A lone arginine projects from a glycine-rich loop at the chosen site on the target, a bacterial NADPH-dependent FMN reductase-like domain-containing protein. A helical minibinder of 65 residues was varied against this site.

Target sequence: MKKVIAFGASTSSKSINKQLATFAASLIENAETEVLDLNDFLAPLYSEDEEAKGFSENVKSFKSKLDSADAFIISVAEHNGNFTSAFLNLYDWTSRLDRNIFGDKPVLLMSTSPGGRAASSAFGIAKAGFPHMGAQIVAEYSLGTFYDNFSDGKISNEEESNKLLVEVKKLQSKL

Starting binder: RLTADELIERADYFLDDDEDPERALETLEEILARARASGDDEERARLMDAYRRYREELEIWMRAR

A model of the two together, with the target as the first chain:
């Protein structure tokens, strides 16, 4: 039984990237899916001084969830041209616990934003960096103008929905 | 001081930050003001086109908050 873990790389209660990741996970067939809420894994601001005190249970729990997966669906949010601070912090902590964050597993990397660029800066940072942390990025999808193209828990634009389905099938083929 | 292209790029930048619609709004207001003051028909058309598209996107976003 294969397992796919999905999350939006944000702690916003109305995270559009969590919504997109949730929808993409719903398209997976013949595998278990789990959507994480990063608010369940909050940790103090990373520093060498904080690391010297040990790793929090939240960081260990997050890595344990990631280790349980056979594939990932990750939608990155963008704040000020970068990852959100909450995700960057968890990513920093997790990388110190185990640099092979994603266990050499296949990843569908996604992004979305209210604008037409679809968080392309944060997406680019993830695409460049995640492979160094054990991600095999096998599929990619970005949704621009989220509020024009997403409602009621799903992509409302048929062309965009079909594009995402193609990428989800690519991820599935690697399970 | 920003060129028309730089203003449009700034609007795109703030529309990509999914928690700060207020800065996108400020930039759109500047785009509109620049378009109204422009003596260059091609520049004005480009600015007004960006303004209309982004204003609609921003209004939908702000209602969804």
């Amino acid at each position: 039984m294969k397992k796919v873990i999905a999350f939006g790389a944000s702690t916003s209660s109305k995270s559009i990237n969590k919504q997109l990741a949730t929808f993409a996970a719903s398209l997976i067939e013949n595998a278990e899916t789990e959507v994480l809420d990063l608010n369940d894994f909050l940790a103090p601001l990373y520093s060498e001084d904080e690391e010297a005190k040990g790793f929090s249970e939240n960081v260990k729990s997050f890595k344990s969830k990631l280790d349980s997966a056979d594939a990932f669906i990750i939608s990155v949010a963008e704040h000020n041209g970068n990852f959100t601070s909450a995700f960057l912090n968890l990513y920093d902590w997790t990388s110190r616990l185990d640099r092979n964050i994603f266990g050499d597993k296949p990843v569908l990397l996604m992004s979305t934003s209210p604008g037409g660029r679809a968080a392309s800066s944060a997406f680019g940072i993830a695409k460049a960096g995640f492979p160094h942390m054990g991600a095999q990025i096998v599929a990619e999808y970005s949704l621009g103008t989220f509020y024009d193209n997403f409602s009621d828990g799903k992509i409302s634009n048929e062309e965009e929905s079909n594009k995402l389905l193609v990428e989800v099938k690519k991820l599935q083929s690697k399970l | 001081r920003l060129t028309a292209d730089e203003l449009i790029e700034r609007a795109d930048y703030f529309l990509d930050d999914d928690e700060d619609p207020e800065r996108a709004l400020e930039t759109l207001e500047e785009i509109l003001a620049r378009a109204r003051a422009s003596g260059d028909d091609e520049e004005r058309a480009r600015l007004m086109d960006a303004y209309r598209r982004y204003r609609e996107e921003l209004e939908i976003w702000m209602r969804a908050r």

All structures and outcomes were computed from predicted complexes and their interfaces, and none was measured. Every substitution was made in the binder, and each variant was compared with the parent sequence, meaning the best design up to that point.

## D16L/D17Q/D18S

Binder D16 hydrogen-bonded to target S113 and the backbone of A118 and A119. Binder D17 and D18 bonded to the target's N80 backbone and H79, respectively. The complex bearing D16L/D17Q/D18S was predicted to be far looser than the parent's. No reliable pose emerged, perhaps because polar anchors were lost, though no single substitution could be blamed.

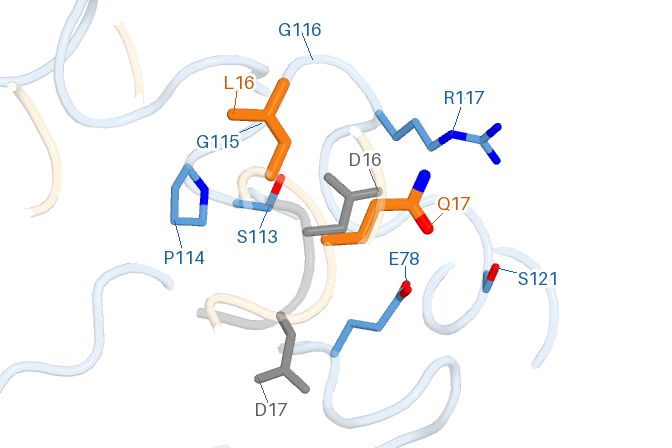
D16L and D17Q overlaid on the parent's pose near target E78, S113 and R117, with old side chains gray, new ones orange and target residues blue. Each close-up shows one of several predicted models, with close polar atoms joined by dashes; some don't hold up in repeat predictions, and the text doesn't count them.

## Y13R/L15Y/E57Q

Binder Y13 and L15 hydrogen-bonded to the target backbone at N80 and G115, respectively, while binder E57 lay against target T145. The computed verdict on Y13R/L15Y/E57Q was weaker binding. The variant could not be placed with certainty, leaving the cause unresolved.

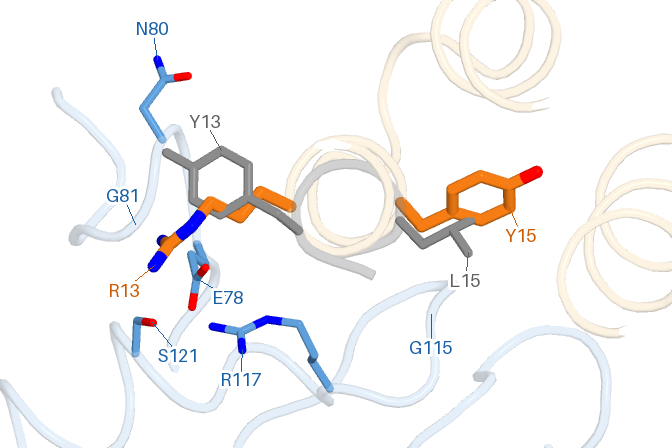
Y13R and L15Y near target N80, G81, G115 and R117.

## D17I

Binder D17, in the loop after helix 1, rested on target H79 and bonded to the N80 backbone. The D17I variant's modelled grip was far looser than before. It found no dependable pose, suggesting that a branched hydrocarbon could not replace a small hydrogen-bonding side chain here.

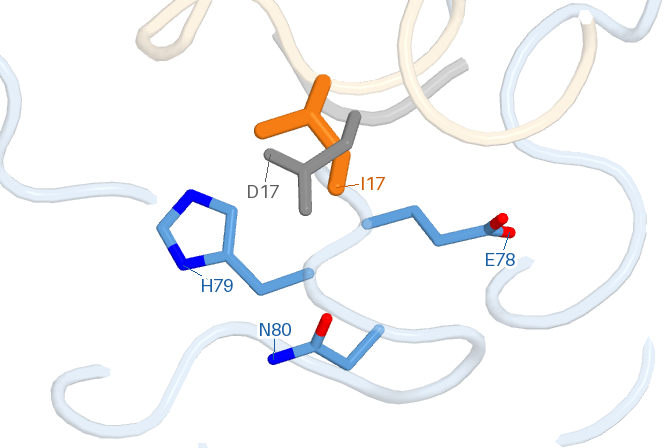
D17I beside target E78, H79 and N80.

## L15M

Binder L15, in helix 1, shared a main-chain hydrogen bond with target G115. According to the model, L15M likely enhanced binding, and it entered the parent sequence. Methionine kept the bond and added packing against target P114, plausibly because its flexible chain could reach the proline ring. Binder Y54 also gained a hydrogen bond to the target's G116 backbone.

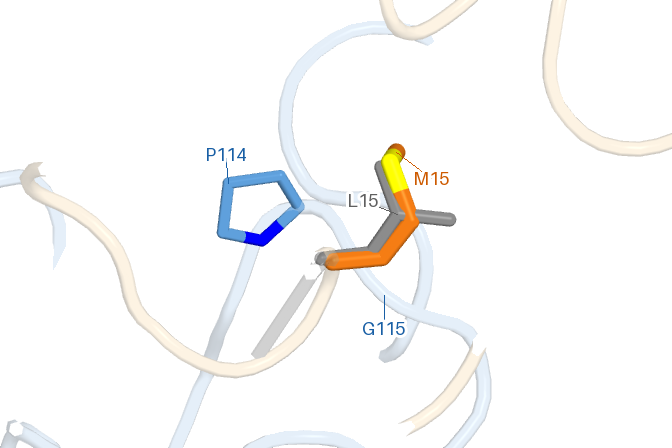
L15M beside target P114 and G115.

## E9Q/E57D/A64D

Binder E9 formed a salt bridge with target R117, binder E57 bonded to the target backbone from F146 to D148, and binder A64 touched target K14 and Y147. With E9Q/E57D/A64D, the complex was expected to be looser. The bridge vanished, D64 only grazed its neighbors, and the shorter D57 lost the backbone bonds while remaining near the like charge of target D148. Any of these could have contributed.

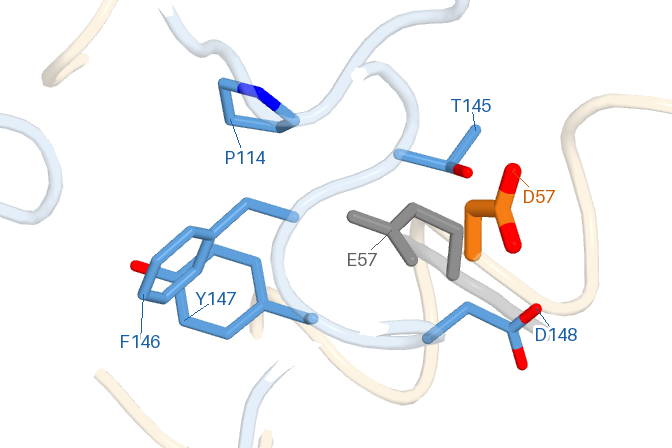
E57D near target P114 and T145 through D148.

## D16Y/D18Y/E57F

Binder D16 engaged the target loop around R117, binder D18 bonded to target E78 and H79, and binder E57 lay along target T145 through D148. For D16Y/D18Y/E57F, predicted binding worsened greatly. No trustworthy arrangement was found; the aromatic rings may have been too bulky for sites that had held carboxylates.

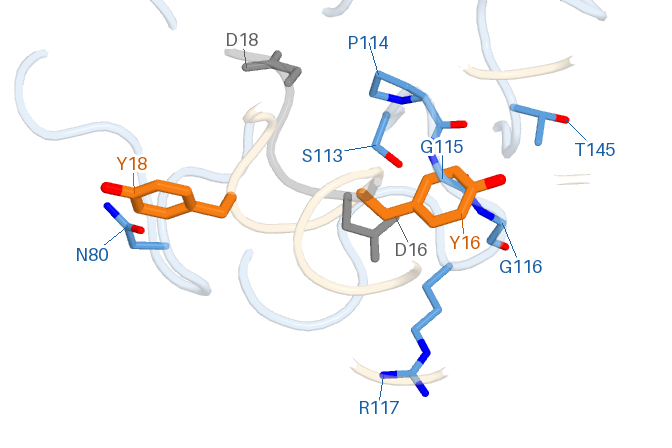
D16Y and D18Y overlaid on the parent's pose near target N80 and S113 through R117.

## E19K/Y54L/R65H

Binder E19 lay on target H79, binder Y54 met target G115 and G116, and the binder's terminal R65 brushed target K14. The E19K/Y54L/R65H variant's computed hold was much weaker than before. Its placement was uncertain, and the charge reversal could not be separated from the other changes.

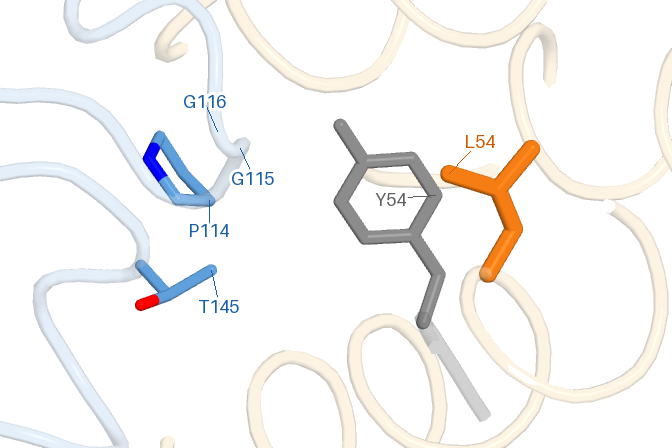
Y54L near target P114, G115, G116 and T145.

## A64H

Near the end of helix 3, binder A64 touched target Y147 and bonded through its backbone to target K14. The model indicated that A64H likely had no effect on binding, and the parent was retained. Histidine preserved both contacts, suggesting room for a larger residue but little reward.

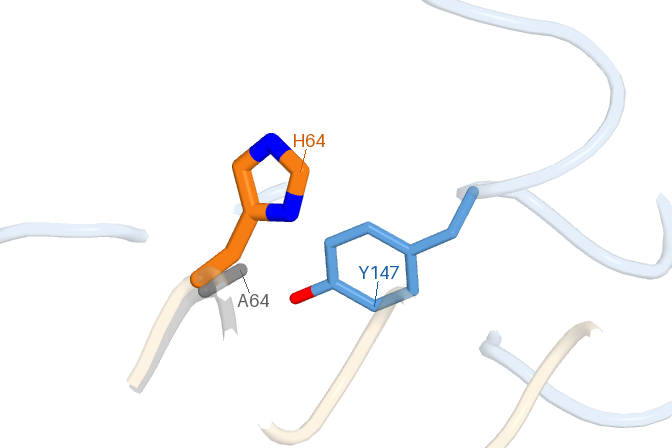
A64H beside target Y147.

## E57I

Binder E57, in helix 3, bonded to the target backbone from F146 to D148, bringing its charge close to that aspartate. The complex bearing E57I was predicted to be tighter, and the substitution was carried forward. Isoleucine packed against target T145 and D148. Relief of repulsion, together with a compact nonpolar fit, probably outweighed losing those hydrogen bonds and the salt bridge from binder E9.

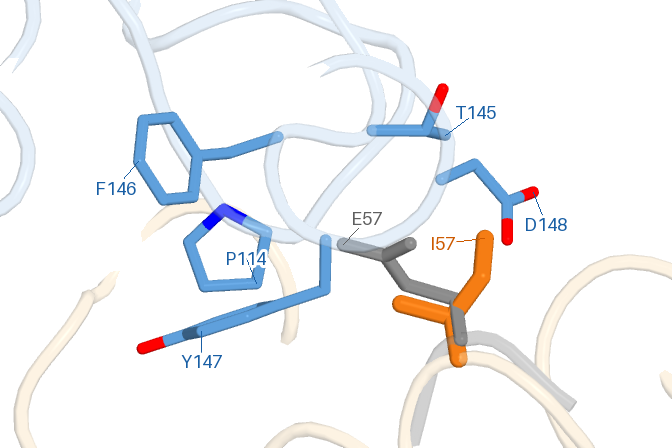
E57I near target P114, T145, Y147 and D148.

## D17S

Binder D17 still leaned on target H79 and bonded to the N80 backbone. With D17S, predicted binding held steady, and the parent stayed unchanged. Serine gave up the packing but kept the hydrogen bond, which isoleucine's side chain could not have made. That bond therefore seemed more important than the charge.

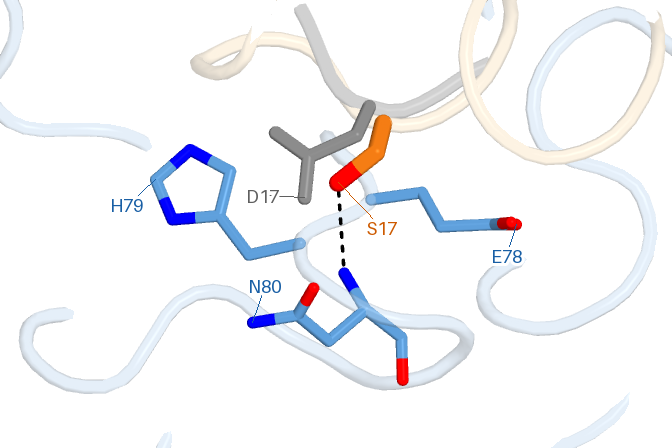
D17S beside target E78, H79 and N80.

## R53I

Binder R53, in helix 3, had no lasting contact with the target. The R53I variant's expected grip was far looser than before. Isoleucine made no lasting contact either, so nothing local explained the result. The effect may have been indirect, since binder D16 and D17 lost bonds to the target backbone at R117 and N80.

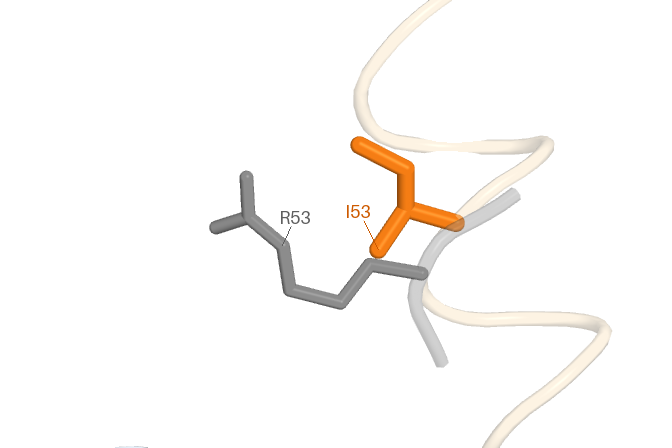
R53I, with no target residue near enough to be drawn.

## E19S/I57M/R65D

Binder E19 contacted target S12 and H79, binder I57 sat against target T145 and D148, and the backbone of binder R65 bonded to target K14. In the model, E19S/I57M/R65D likely diminished binding greatly. D65 kept its bond, but S19 scarcely reached target H79 and M57 retained only target T145. Thinner contact at both places was a possible cause.

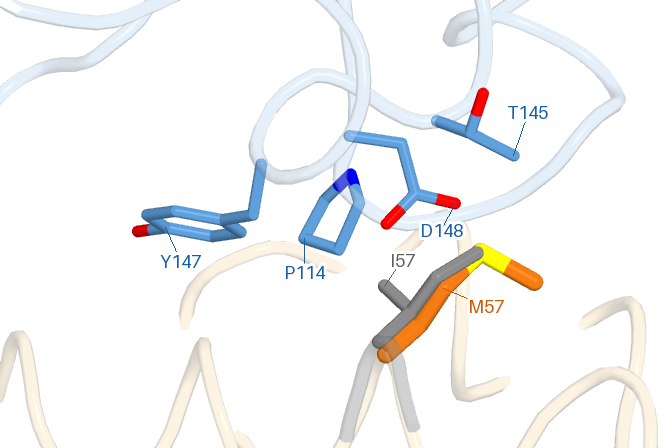
I57M near target P114, T145, Y147 and D148.

## D12E/D17S/E19I

Binder D12 rested on target R117, while binder D17 and E19 both touched target H79 and bonded to target N80 and S12, respectively. The D12E/D17S/E19I complex was computed to be tighter, and this variant became the parent sequence. E12 stayed against target R117, S17 kept the backbone bond, I19 lay on target H79, and binder E9 regained its salt bridge. Because D17S alone had been neutral, the gain presumably involved D12E, E19I or the combination.

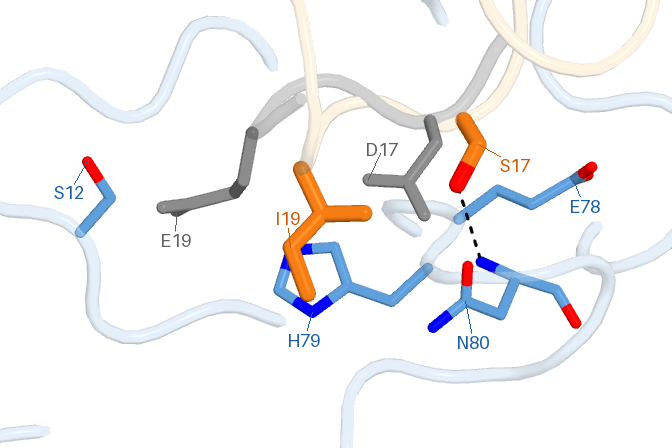
D17S and E19I near target S12, H79 and N80.

## Y54A

From helix 3, binder Y54 covered target G115 and bonded to the G116 backbone. The modelled verdict on Y54A was much poorer binding. Alanine made neither contact, and binder M15 slipped off target P114. Glycines leave the backbone exposed, which probably suited tyrosine's flat ring and hydroxyl.

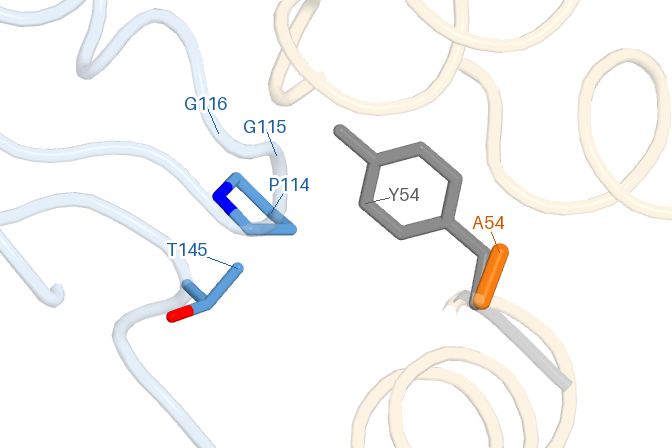
Y54A near target P114, G115 and G116.

## R65Q

Binder R65 only skimmed target K14. The R65Q variant's predicted grip was neither tighter nor looser, and it was not adopted. Q65 bonded to that lysine through its own backbone, so the side chain apparently mattered little.

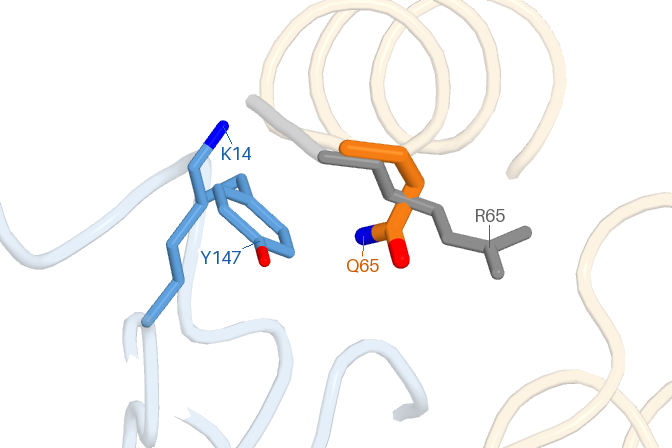
R65Q near target K14 and Y147.

## D16H

At the end of helix 1, binder D16 lay near the like charge of target E78 and bonded to target S113 and the backbone from R117 to A119. By the model's account, D16H likely weakened binding sharply. No convincing pose remained. Backbone amides in such loops often cradle an anion, a role that histidine, like leucine and tyrosine, presumably could not fill.

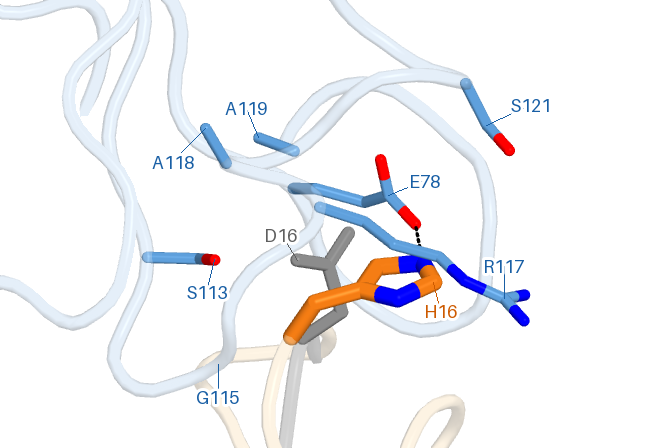
D16H among target E78, S113, R117, A118 and A119.

## E9Q/Y54M/R65W

Binder E9 paired with target R117, binder Y54 engaged target G115 and G116, and binder R65 hardly met target K14. The complex bearing E9Q/Y54M/R65W was predicted to be far looser. Q9 and M54 held no steady contacts, and W65 remained peripheral. The resemblance to Y54A pointed toward the missing tyrosine, although the other substitutions may have contributed.

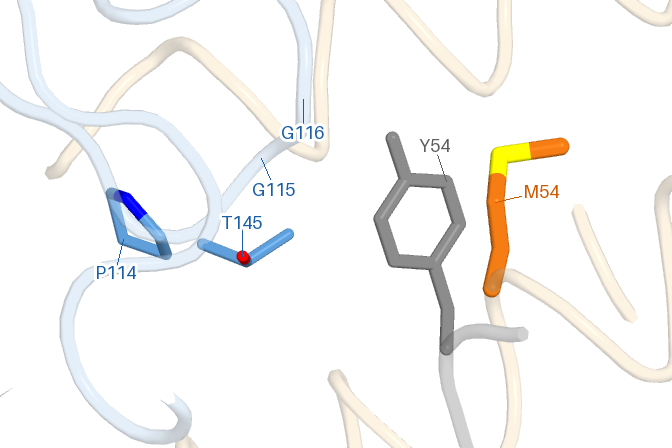
Y54M near target P114, G115 and G116.

## The resulting design

The best design carried D12E/L15M/D17S/E19I/E57I. Its interface was confidently modelled, and it was predicted to bind far better than the starting binder.

Final sequence: RLTADELIERAEYFMDSDIDPERALETLEEILARARASGDDEERARLMDAYRRYREILEIWMRAR

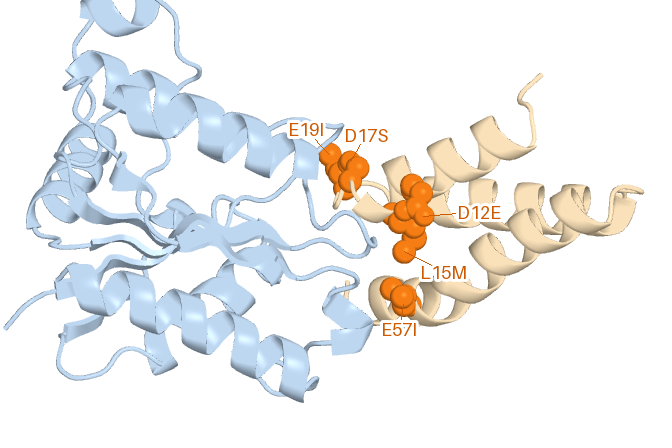
The final complex, with the target pale blue, the binder pale orange and side chains that differ from the start as orange spheres.

The predictions favored a binder that held the target's glycine-rich loop with an aspartate at position 16, a tyrosine at 54 and a methionine at 15. They also favored a small hydrogen-bonding residue, serine or aspartate, at binder position 17 facing target N80, and isoleucine at 57 beside target T145 and D148. Binder E12 and I19 were supported only as part of a combined change. Binder Y13 on target N80, binder D18 along target E78 and H79, and binder I60 and W61 on target Y147 filled out the interface, though none was tested alone.

Binder positions 64 and 65 tolerated histidine and glutamine, respectively. The predictions argued against bulky replacements for binder D16, isoleucine at 17, an acid at 57 and removal of Y54, and against assuming that R53 was free to change because it made no steady contact.